Substitutions in a nanobody against a DUF2147 protein

The target was a DUF2147 domain-containing protein from Alphaproteobacteria.

Target sequence: MNKLTVLALVTGVSFGTMAQAEVIGTYLRNGEEPISARVEDGLLYCTRISDGFEMCNGMVKREDGSWNGDKMKNPDMPRFMSFNGTINFAEGEMQLQGCLAGKSMCKSLSWPAE

Starting nanobody, numbered sequentially along the chain: EVQLVESGGGVVQPGRSLRLSCAASGFTISDYPMHWVRQAPGKGLEWIGNILRDGWEVYNPSLKSLVTISRDDSTNTLYLQMNSLRAEDTAIYYCARSPKINLGGKLTFDSWGKGTLVTVSS

A model of the two together, with the target as the first chain:
């Protein structure tokens, strides 16, 4: 048998094994805006596809499987503001809870998978 | 035609409360981030806060204990409740709208009202 097939396999350096990179899915903010959720190096990032706005900024996974972070951003808030949030991924949706420190006000919402 | 009309301003004594209204027409208020902004005499614009499409209320940290923003979707009206008013709260108060999709993540306004004057004086 020809060894050329073996050479093709030997040159197959897999860059797809970049450690910790994992795409979770795409979710529709307000039913309209695609948000790409992914894990890089064990941290959750949520990026608005239209302009690259980063919303999650490296959230940490909790023991219960949820993600938590205090550097979350919202494109409809002033850029100097961050908030603490918790994200769960469940059955075709991204479930978010965020709290604004000054008002002790928390909101829960859900974005469906695309 | 998009219109925003503020009302409820006037002269009020220090320590009192006041509720401002912003009647919106030409669009559905819950489809857009809606803001209150004020301008004191001789000063620049000061962002008070907003209410987002999903109902989150976000406030300027320096004002958060003094104000509450709400909206009534059935009357297409935005509200600003102000408490414990002081002389420094004297300003023209504006209602403003952001685009549905605020590209680049920088806060912008595509429609404004003409404002309503609040004077806090004894």
């Amino acid at each position: 048998m020809n060894k050329l097939t073996v050479l093709a396999l030997v040159t197959g350096v897999s860059f797809g094994t970049m450690a910790q990179a994992e795409v979770i899915g795409t979710y529709l903010r307000n039913g309209e805006e695609p948000i790409s959720a992914r894990v890089e190096d064990g941290l959750l990032y949520c990026t608005r596809i239209s302009d690259g706005f980063e919303m999650c900024n490296g959230m940490v996974k909790r023991e219960d499987g949820s993600w938590n972070g205090d550097k979350m951003k919202n494109p409809d808030m002033p850029r100097f503001m961050s908030f603490n949030g918790t994200i769960n991924f469940a059955e075709g949706e991204m479930q978010l809870q965020g709290c604004l420190a000054g008002k002790s006000m928390c909101k829960s919402l859900s974005w469906p998978a695309e | 035609e998009v219109q925003l009309v503020e009302s409820g301003g006037g002269v009020v004594q220090p320590g009192r409360s006041l509720r401002l209204s912003c009647a919106a027409s030409g669009f559905t208020i819950s489809d857009y981030p809606m803001h209150w902004v004020r301008q004191a005499p001789g000063k620049g614009l000061e962002w008070i806060g907003n209410i987002l499409r999903d109902g989150w209320e976000v406030y300027n940290p320096s004002l958060k204990s003094l104000v509450t923003i709400s909206r009534d979707d059935s009357t297409n009206t935005l509200y600003l409740q102000m408490n414990s008013l002081r002389a420094e709260d004297t300003a023209i108060y504006y209602c403003a709208r952001s685009p549905k999709i605020n590209l680049g993540g920088k806060l912008t306004f595509d429609s404004w009202g003409k404002g309503t004057l609040v004077t806090v004086s004894s």

Nothing was tested at the bench; every structure and every change in binding was a computer prediction.

1. The first candidate carried R53K in CDR2, where the binder's Arg53 lay against target Asn30 and formed a salt bridge with Glu32. The substitution was predicted to diminish binding, so the starting design remained the reference. No reliable pose emerged. Lysine kept the charge, suggesting that arginine's reach or its broad guanidinium group mattered.

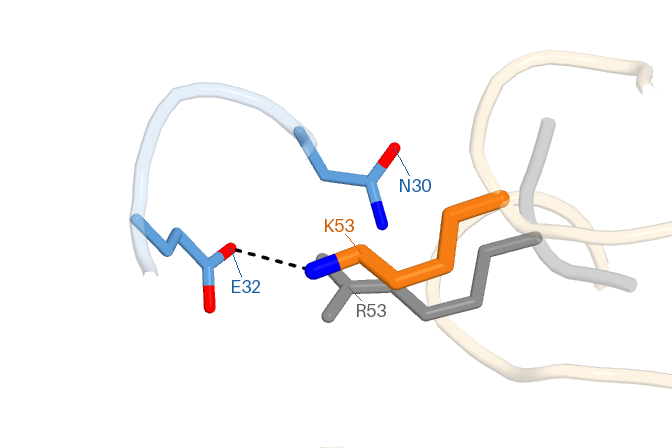
R53K near target Asn30 and Glu32, with the old side chain gray, the new one orange and target residues blue. Only one of the repeated predictions is pictured each time, with dashes for its possible hydrogen bonds; only those that persist from model to model count as bonds in the text.

2. G105H replaced a CDR3 glycine that only grazed target Arg48, Asp51, Phe53, Pro75 and Arg79. Predicted binding was essentially unchanged, and the reference stood. Histidine rested on target Asp51 and Phe53, hydrogen-bonded to the Asp51 backbone and used its own backbone to bond with Arg79. These contacts may only have repaid the cost of stripping water from a polar ring.

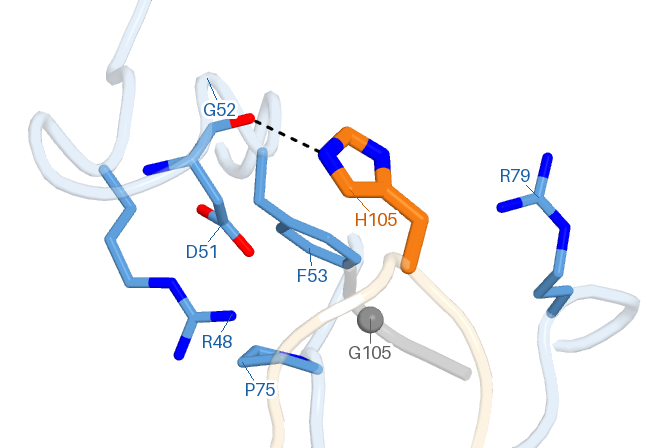
G105H near target Asp51, Phe53 and Arg79.

3. In CDR3, N102D altered an asparagine that hydrogen-bonded through its backbone to target Arg48 and through its side chain to the backbone of target Pro75. The result was a large predicted loss, with no trustworthy pose. Aspartate's side chain cannot donate a hydrogen bond, and nearby target Asp51 and Asp76 may have repelled it.

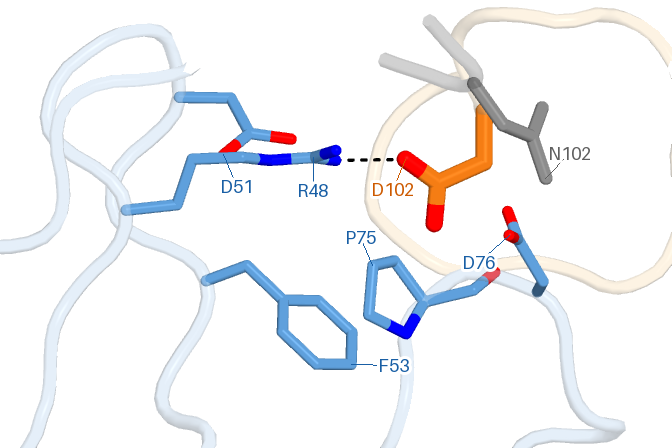
N102D among target Arg48, Asp51, Pro75 and Asp76.

4. Y59G removed a CDR2 ring that leaned on target Lys103. This candidate was a better predicted binder and became the reference. Gly59 merely brushed target Met81, Leu100 and Met105, but the backbones of binder Asp54 and Gly105 gained hydrogen bonds to target Lys107 and Arg79, respectively. The benefit was probably indirect, perhaps from the loops settling differently.

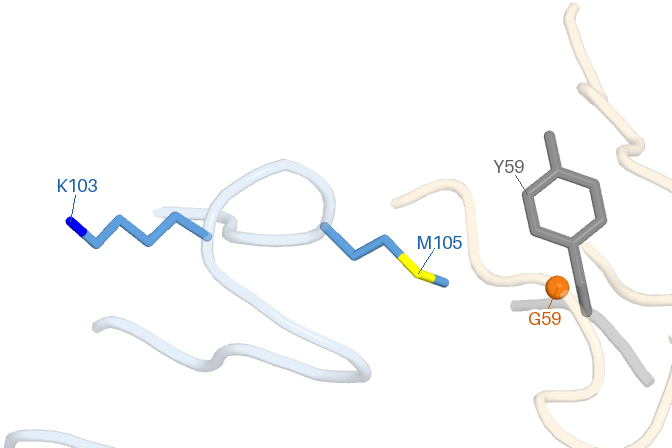
Y59G beside target Lys103 and Met105.

5. This candidate combined D54E in CDR2 with G105Y and L107W in CDR3. Binder Asp54 had touched target Leu109 and made a backbone hydrogen bond to target Lys107; binder Gly105 had made one to target Arg79; and binder Leu107 had rested on target Asp76 and Pro78. The set was predicted to boost binding and became the reference. Glu54 formed a salt bridge with target Arg29, hydrogen-bonded to Asn74 and touched Asn30 and Leu109, though it lay near the like-charged Asp76. Tyr105 met target Phe53, Pro78 and Arg79, while Trp107 covered target Asp76, Met77 and Pro78 and bonded to the Pro75 backbone. Elsewhere, binder Leu52 and Trp56 gained contacts while binder Trp47, Val58 and Pro61 lost some. Greater reach and more aromatic surface plausibly helped, but this comparison could not divide the credit.

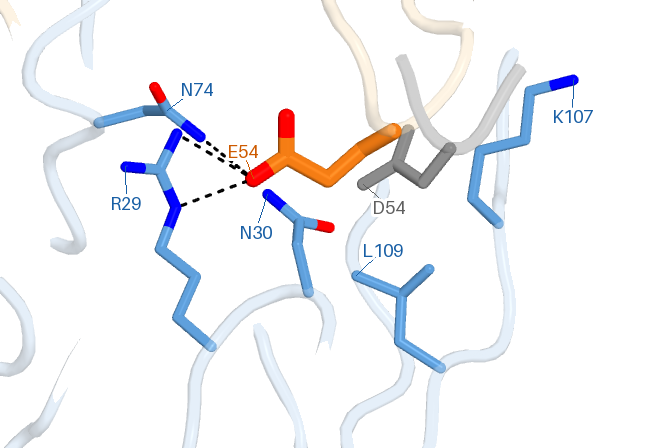
D54E among target Arg29, Asn30, Asn74, Lys107 and Leu109.

6. G55K put lysine in place of a CDR2 glycine that lightly touched target Lys107. It was predicted to diminish binding sharply, and the complex could not be placed with confidence. The loop may have needed glycine's backbone freedom, or the two lysines may have repelled each other.

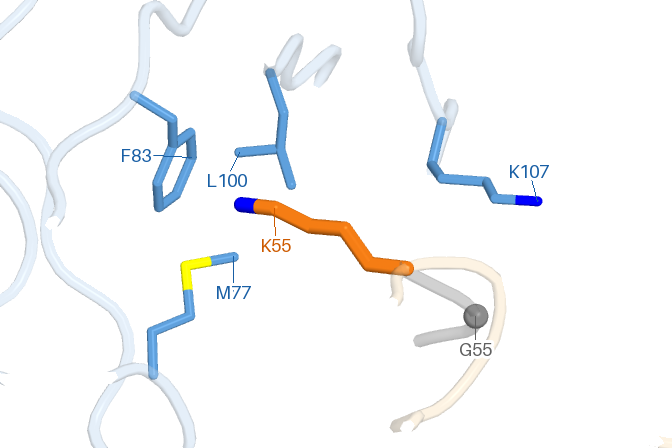
G55K laid onto the reference pose, near target Met77, Phe83, Leu100 and Lys107.

7. E54D shortened the CDR2 glutamate that engaged target Arg29, Asn30, Asn74 and Leu109. A large predicted loss followed. Aspartate kept target Leu109 and regained the backbone bond to target Lys107 but lost the other partners, and binder Pro33, Leu52 and Trp56 each shed a contact. With charge unchanged, glutamate's extra methylene probably supplied the necessary reach.

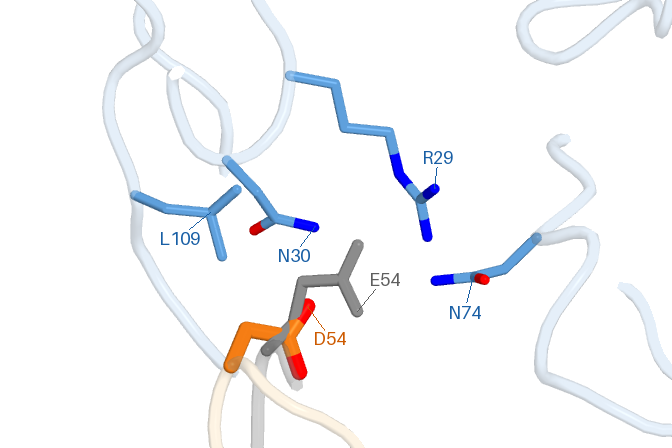
E54D near target Arg29, Asn30, Asn74 and Leu109.

8. I101Y enlarged a CDR3 isoleucine that sat against target Glu33. The candidate was a much poorer predicted binder. Yet tyrosine kept that contact and both touched and hydrogen-bonded to target Glu32, while binder Asn102 gained a bond to target Asp76. The contacts did not explain the result.

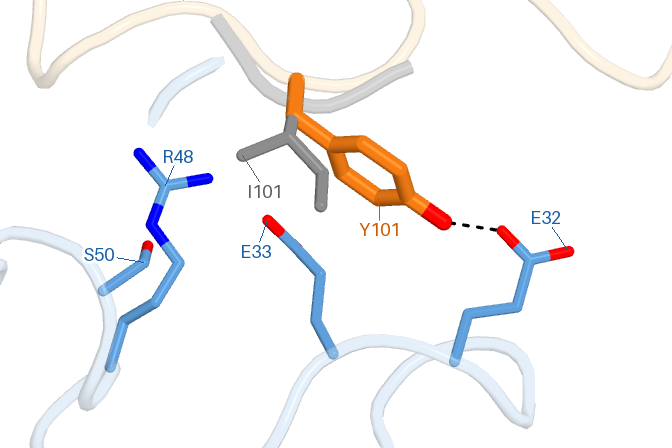
I101Y near target Glu32, Glu33, Arg48 and Ser50.

9. G59Y returned tyrosine to a CDR2 position where glycine now had no consistent target contact. It brought a predicted gain and was carried forward in the reference. The ring again lay on target Lys103, which also bonded to the backbones of binder framework residues Lys64 and Val67; binder Asn102 bonded to target Asp76. Since the opposite substitution had been favored in candidate 4, the preference here apparently depended on the rest of the interface.

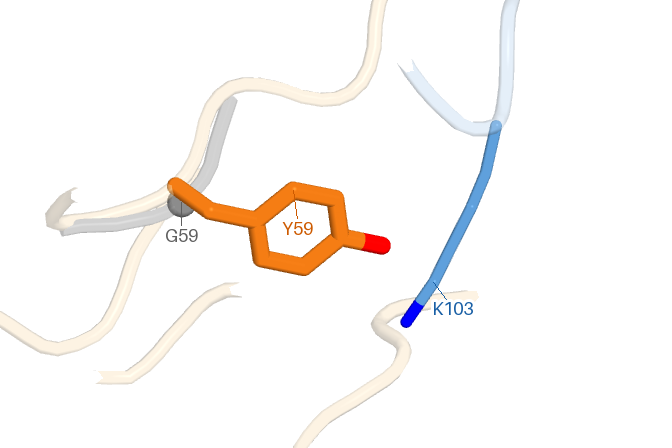
G59Y beside target Lys103.

10. L103G removed a CDR3 side chain that only skimmed target Arg48 and Asp51. The predicted loss was large. Glycine skimmed the same residues, but binder Gly104 lost its bond to target Asp51, Trp56 its bond to target Gly98, and Tyr105 its contact with target Pro78, although binder Pro61 gained target Met81. Leucine may have helped hold the loop in shape.

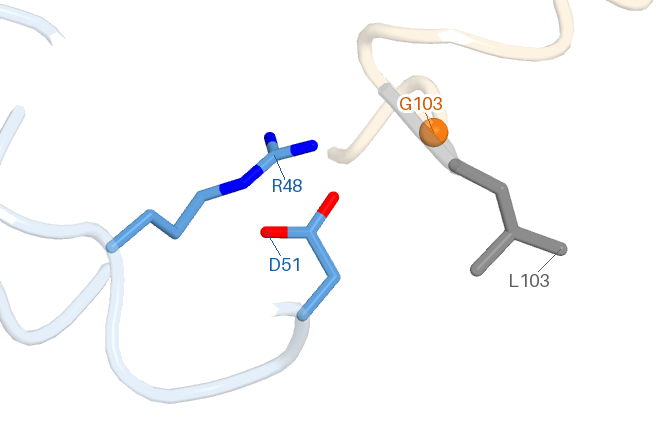
L103G near target Arg48 and Asp51.

11. L52I, R53T and V58S changed CDR2 together. Leu52 had touched target Asp76 and Met77, Arg53 had engaged target Asn30 and Glu32, and Val58 had rested on target Met77, Pro78 and Met81. The combination was predicted to diminish binding greatly and gave no dependable pose. Loss of the salt bridge and of hydrophobic packing was a plausible cause, though the effects could not be separated here.

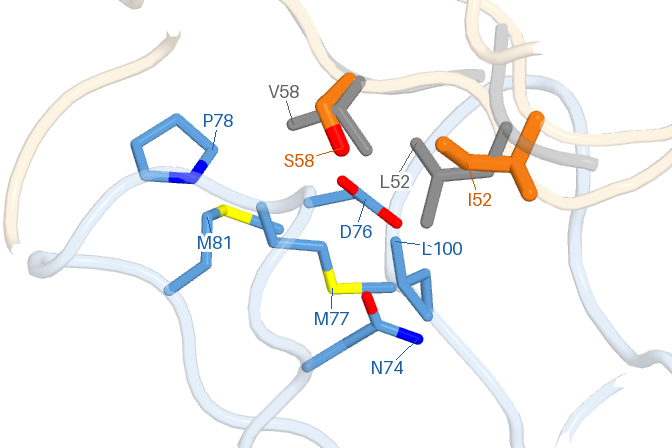
L52I and V58S laid onto the reference pose, near target Asp76, Met77, Pro78 and Met81.

12. Another CDR2 candidate joined L52Y, R53T and E54D. Leu52 and Arg53 had the partners just described, while Glu54 paired with target Arg29, hydrogen-bonded to Asn30 and Asn74 and touched Leu109. This was a far poorer predicted binder, with an uncertain pose. E54D had been costly alone, and the set probably sacrificed both of the loop's salt bridges.

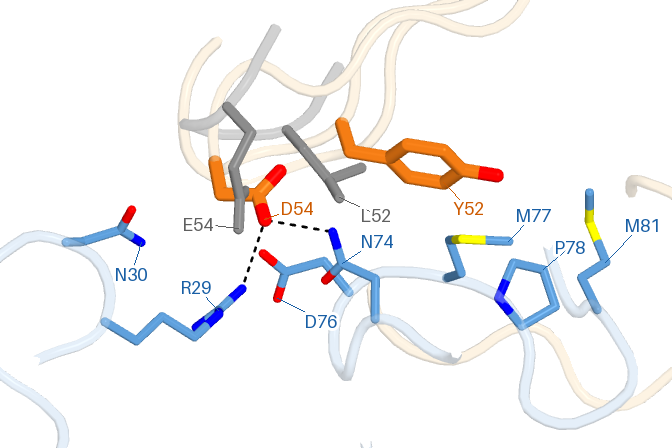
E54D and L52Y near target Arg29, Asn30, Asn74, Asp76 and Met77.

13. Y105E exchanged the CDR3 ring lying on target Phe53, Pro78 and Arg79 for an acid. It produced a large predicted loss. Glutamate scarcely reached target Arg79, and binder Val58, Tyr59 and Asn102 lost contacts, though Pro61 gained one. An opposite charge near the arginine apparently could not replace the ring's broad surface.

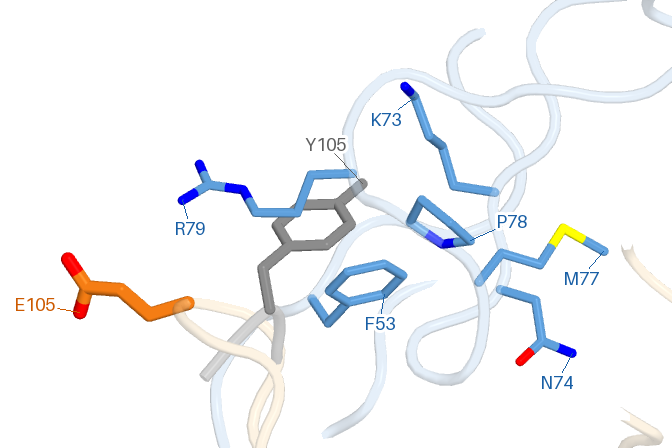
Y105E among target Phe53, Lys73, Pro78 and Arg79.

14. Y105W offered the same target patch, Phe53, Pro78 and Arg79, a larger ring. The substitution was predicted to diminish binding, though less than glutamate. Tryptophan kept those partners, added target Lys73 and bonded to the Met77 backbone, so the contacts did not account for the loss. Its bulk may have introduced strain.

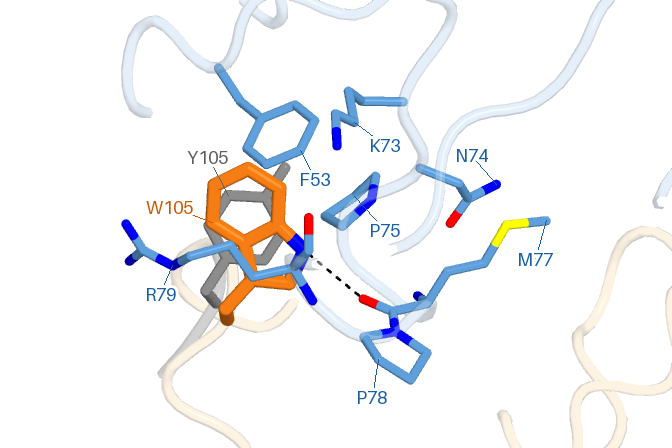
Y105W among target Phe53, Lys73, Met77, Pro78 and Arg79.

15. W107Q replaced the CDR3 tryptophan that covered target Asp76, Met77 and Pro78 and bonded to the Pro75 backbone. The candidate was a much poorer predicted binder. Glutamine made only a hydrogen bond to the backbone of target Asp76, suggesting that the indole's flat face had mattered.

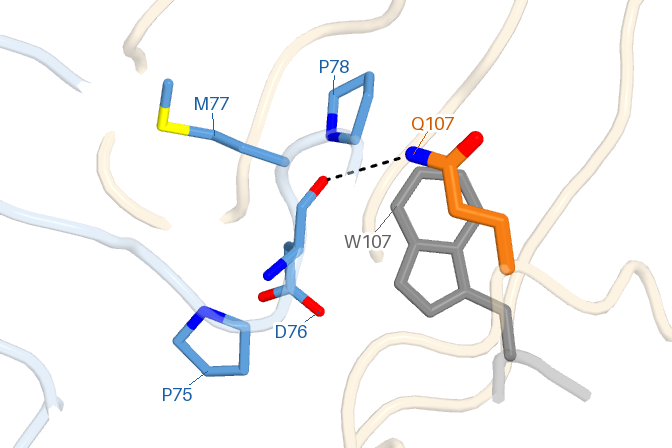
W107Q along target Pro75, Asp76, Met77 and Pro78.

16. L52H, E54W and W56V came together in CDR2. Leu52 had touched target Asp76 and Met77, and Glu54 had held the polar network around target Arg29. Trp56 had nestled among target Met77, Phe83, Gly98, Leu100, Lys107 and Leu109, bonding to the Gly98 backbone. A large predicted loss resulted, without a credible pose. Removing the acid and underfilling the pocket could both have contributed, but no substitution was isolated.

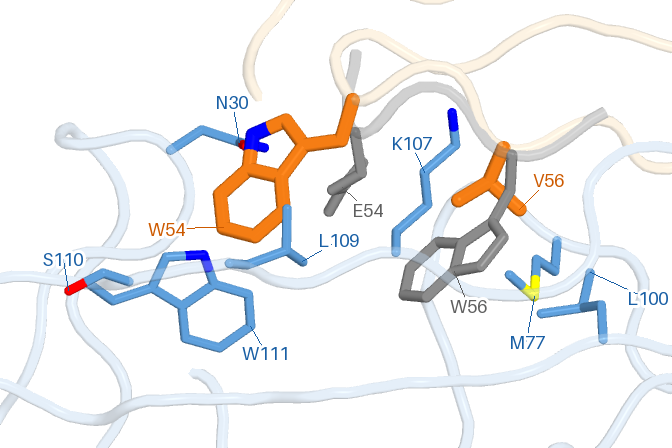
W56V and E54W laid onto the reference pose, near target Asn30, Met77, Leu100, Lys107 and Leu109.

17. R53S trimmed the CDR2 arginine that met target Asn30 and Glu32. It was predicted to diminish binding severely, and no pose was convincing. Serine lacked both length and charge, which fitted the milder loss seen earlier with lysine.

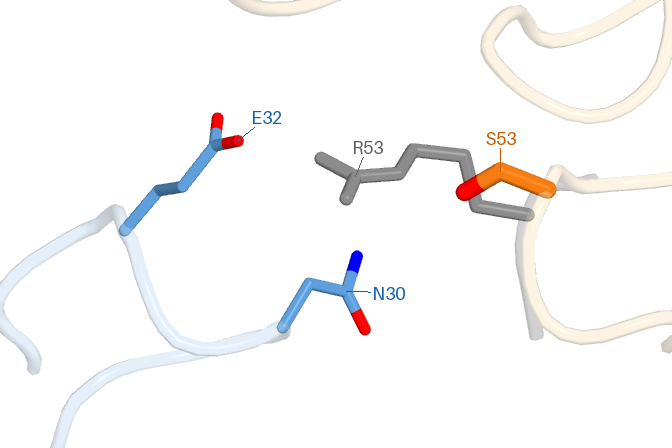
R53S beside target Asn30 and Glu32.

18. L52I swapped the CDR2 leucine resting on target Asp76 and Met77 for its isomer. The predicted loss was large. The pose shifted, isoleucine made no lasting target contact, and binder Asn102 lost its bond to target Asp76. Branching closer to the backbone probably spoiled a close fit.

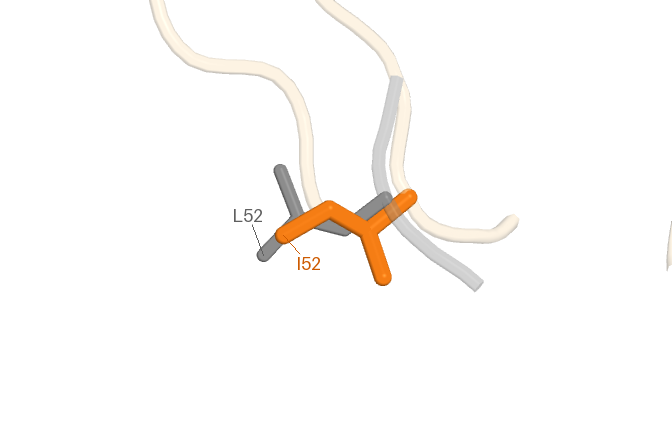
L52I, with the old binder laid onto the new pose and no target residues drawn.

19. W56T put threonine in place of the CDR2 tryptophan held among target Met77, Phe83, Gly98, Leu100, Lys107 and Leu109. This candidate was a far poorer predicted binder, and its placement was unreliable. A small polar side chain probably could not fill that largely hydrophobic pocket.

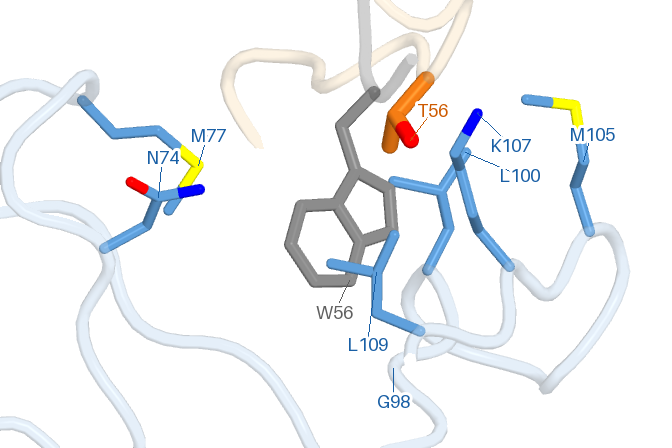
W56T among target Met77, Gly98, Leu100, Lys107 and Leu109.

The best design overall was candidate 9, which differed from the start by D54E, G105Y and L107W, position 59 having returned to tyrosine. It was a far better predicted binder than the starting nanobody, with a confidently modelled interface.

Final sequence: EVQLVESGGGVVQPGRSLRLSCAASGFTISDYPMHWVRQAPGKGLEWIGNILREGWEVYNPSLKSLVTISRDDSTNTLYLQMNSLRAEDTAIYYCARSPKINLGYKWTFDSWGKGTLVTVSS

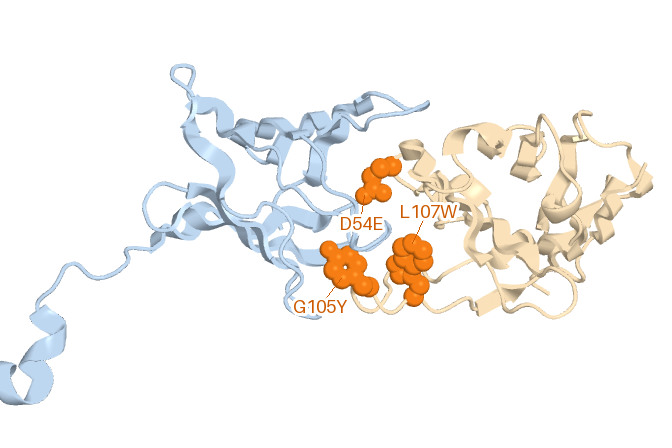
The whole final complex, with the target pale blue, the binder pale orange and side chains that differ from the start as orange spheres.

Against this target, the predictions favored aromatic surfaces combined with charged side chains long enough to reach their partners. In the binder's CDR2, that meant tryptophan at 56 for the hydrophobic pocket, arginine at 53 for target Glu32, glutamate at 54 for target Arg29, leucine at 52 and glycine at 55. Tyrosine at 59, on target Lys103, was favored once the three retained substitutions were present. In CDR3, the predictions favored tyrosine at 105 and tryptophan at 107 around the target loop from Pro75 to Arg79, supported by binder Ile101, a neutral Asn102 and Leu103. They disfavored shortening the charged residues, shrinking either tryptophan, placing acids at 102 or 105, and enlarging 55, 101 or Tyr105. Neither a conservative substitution nor added contacts ensured that predicted binding would hold.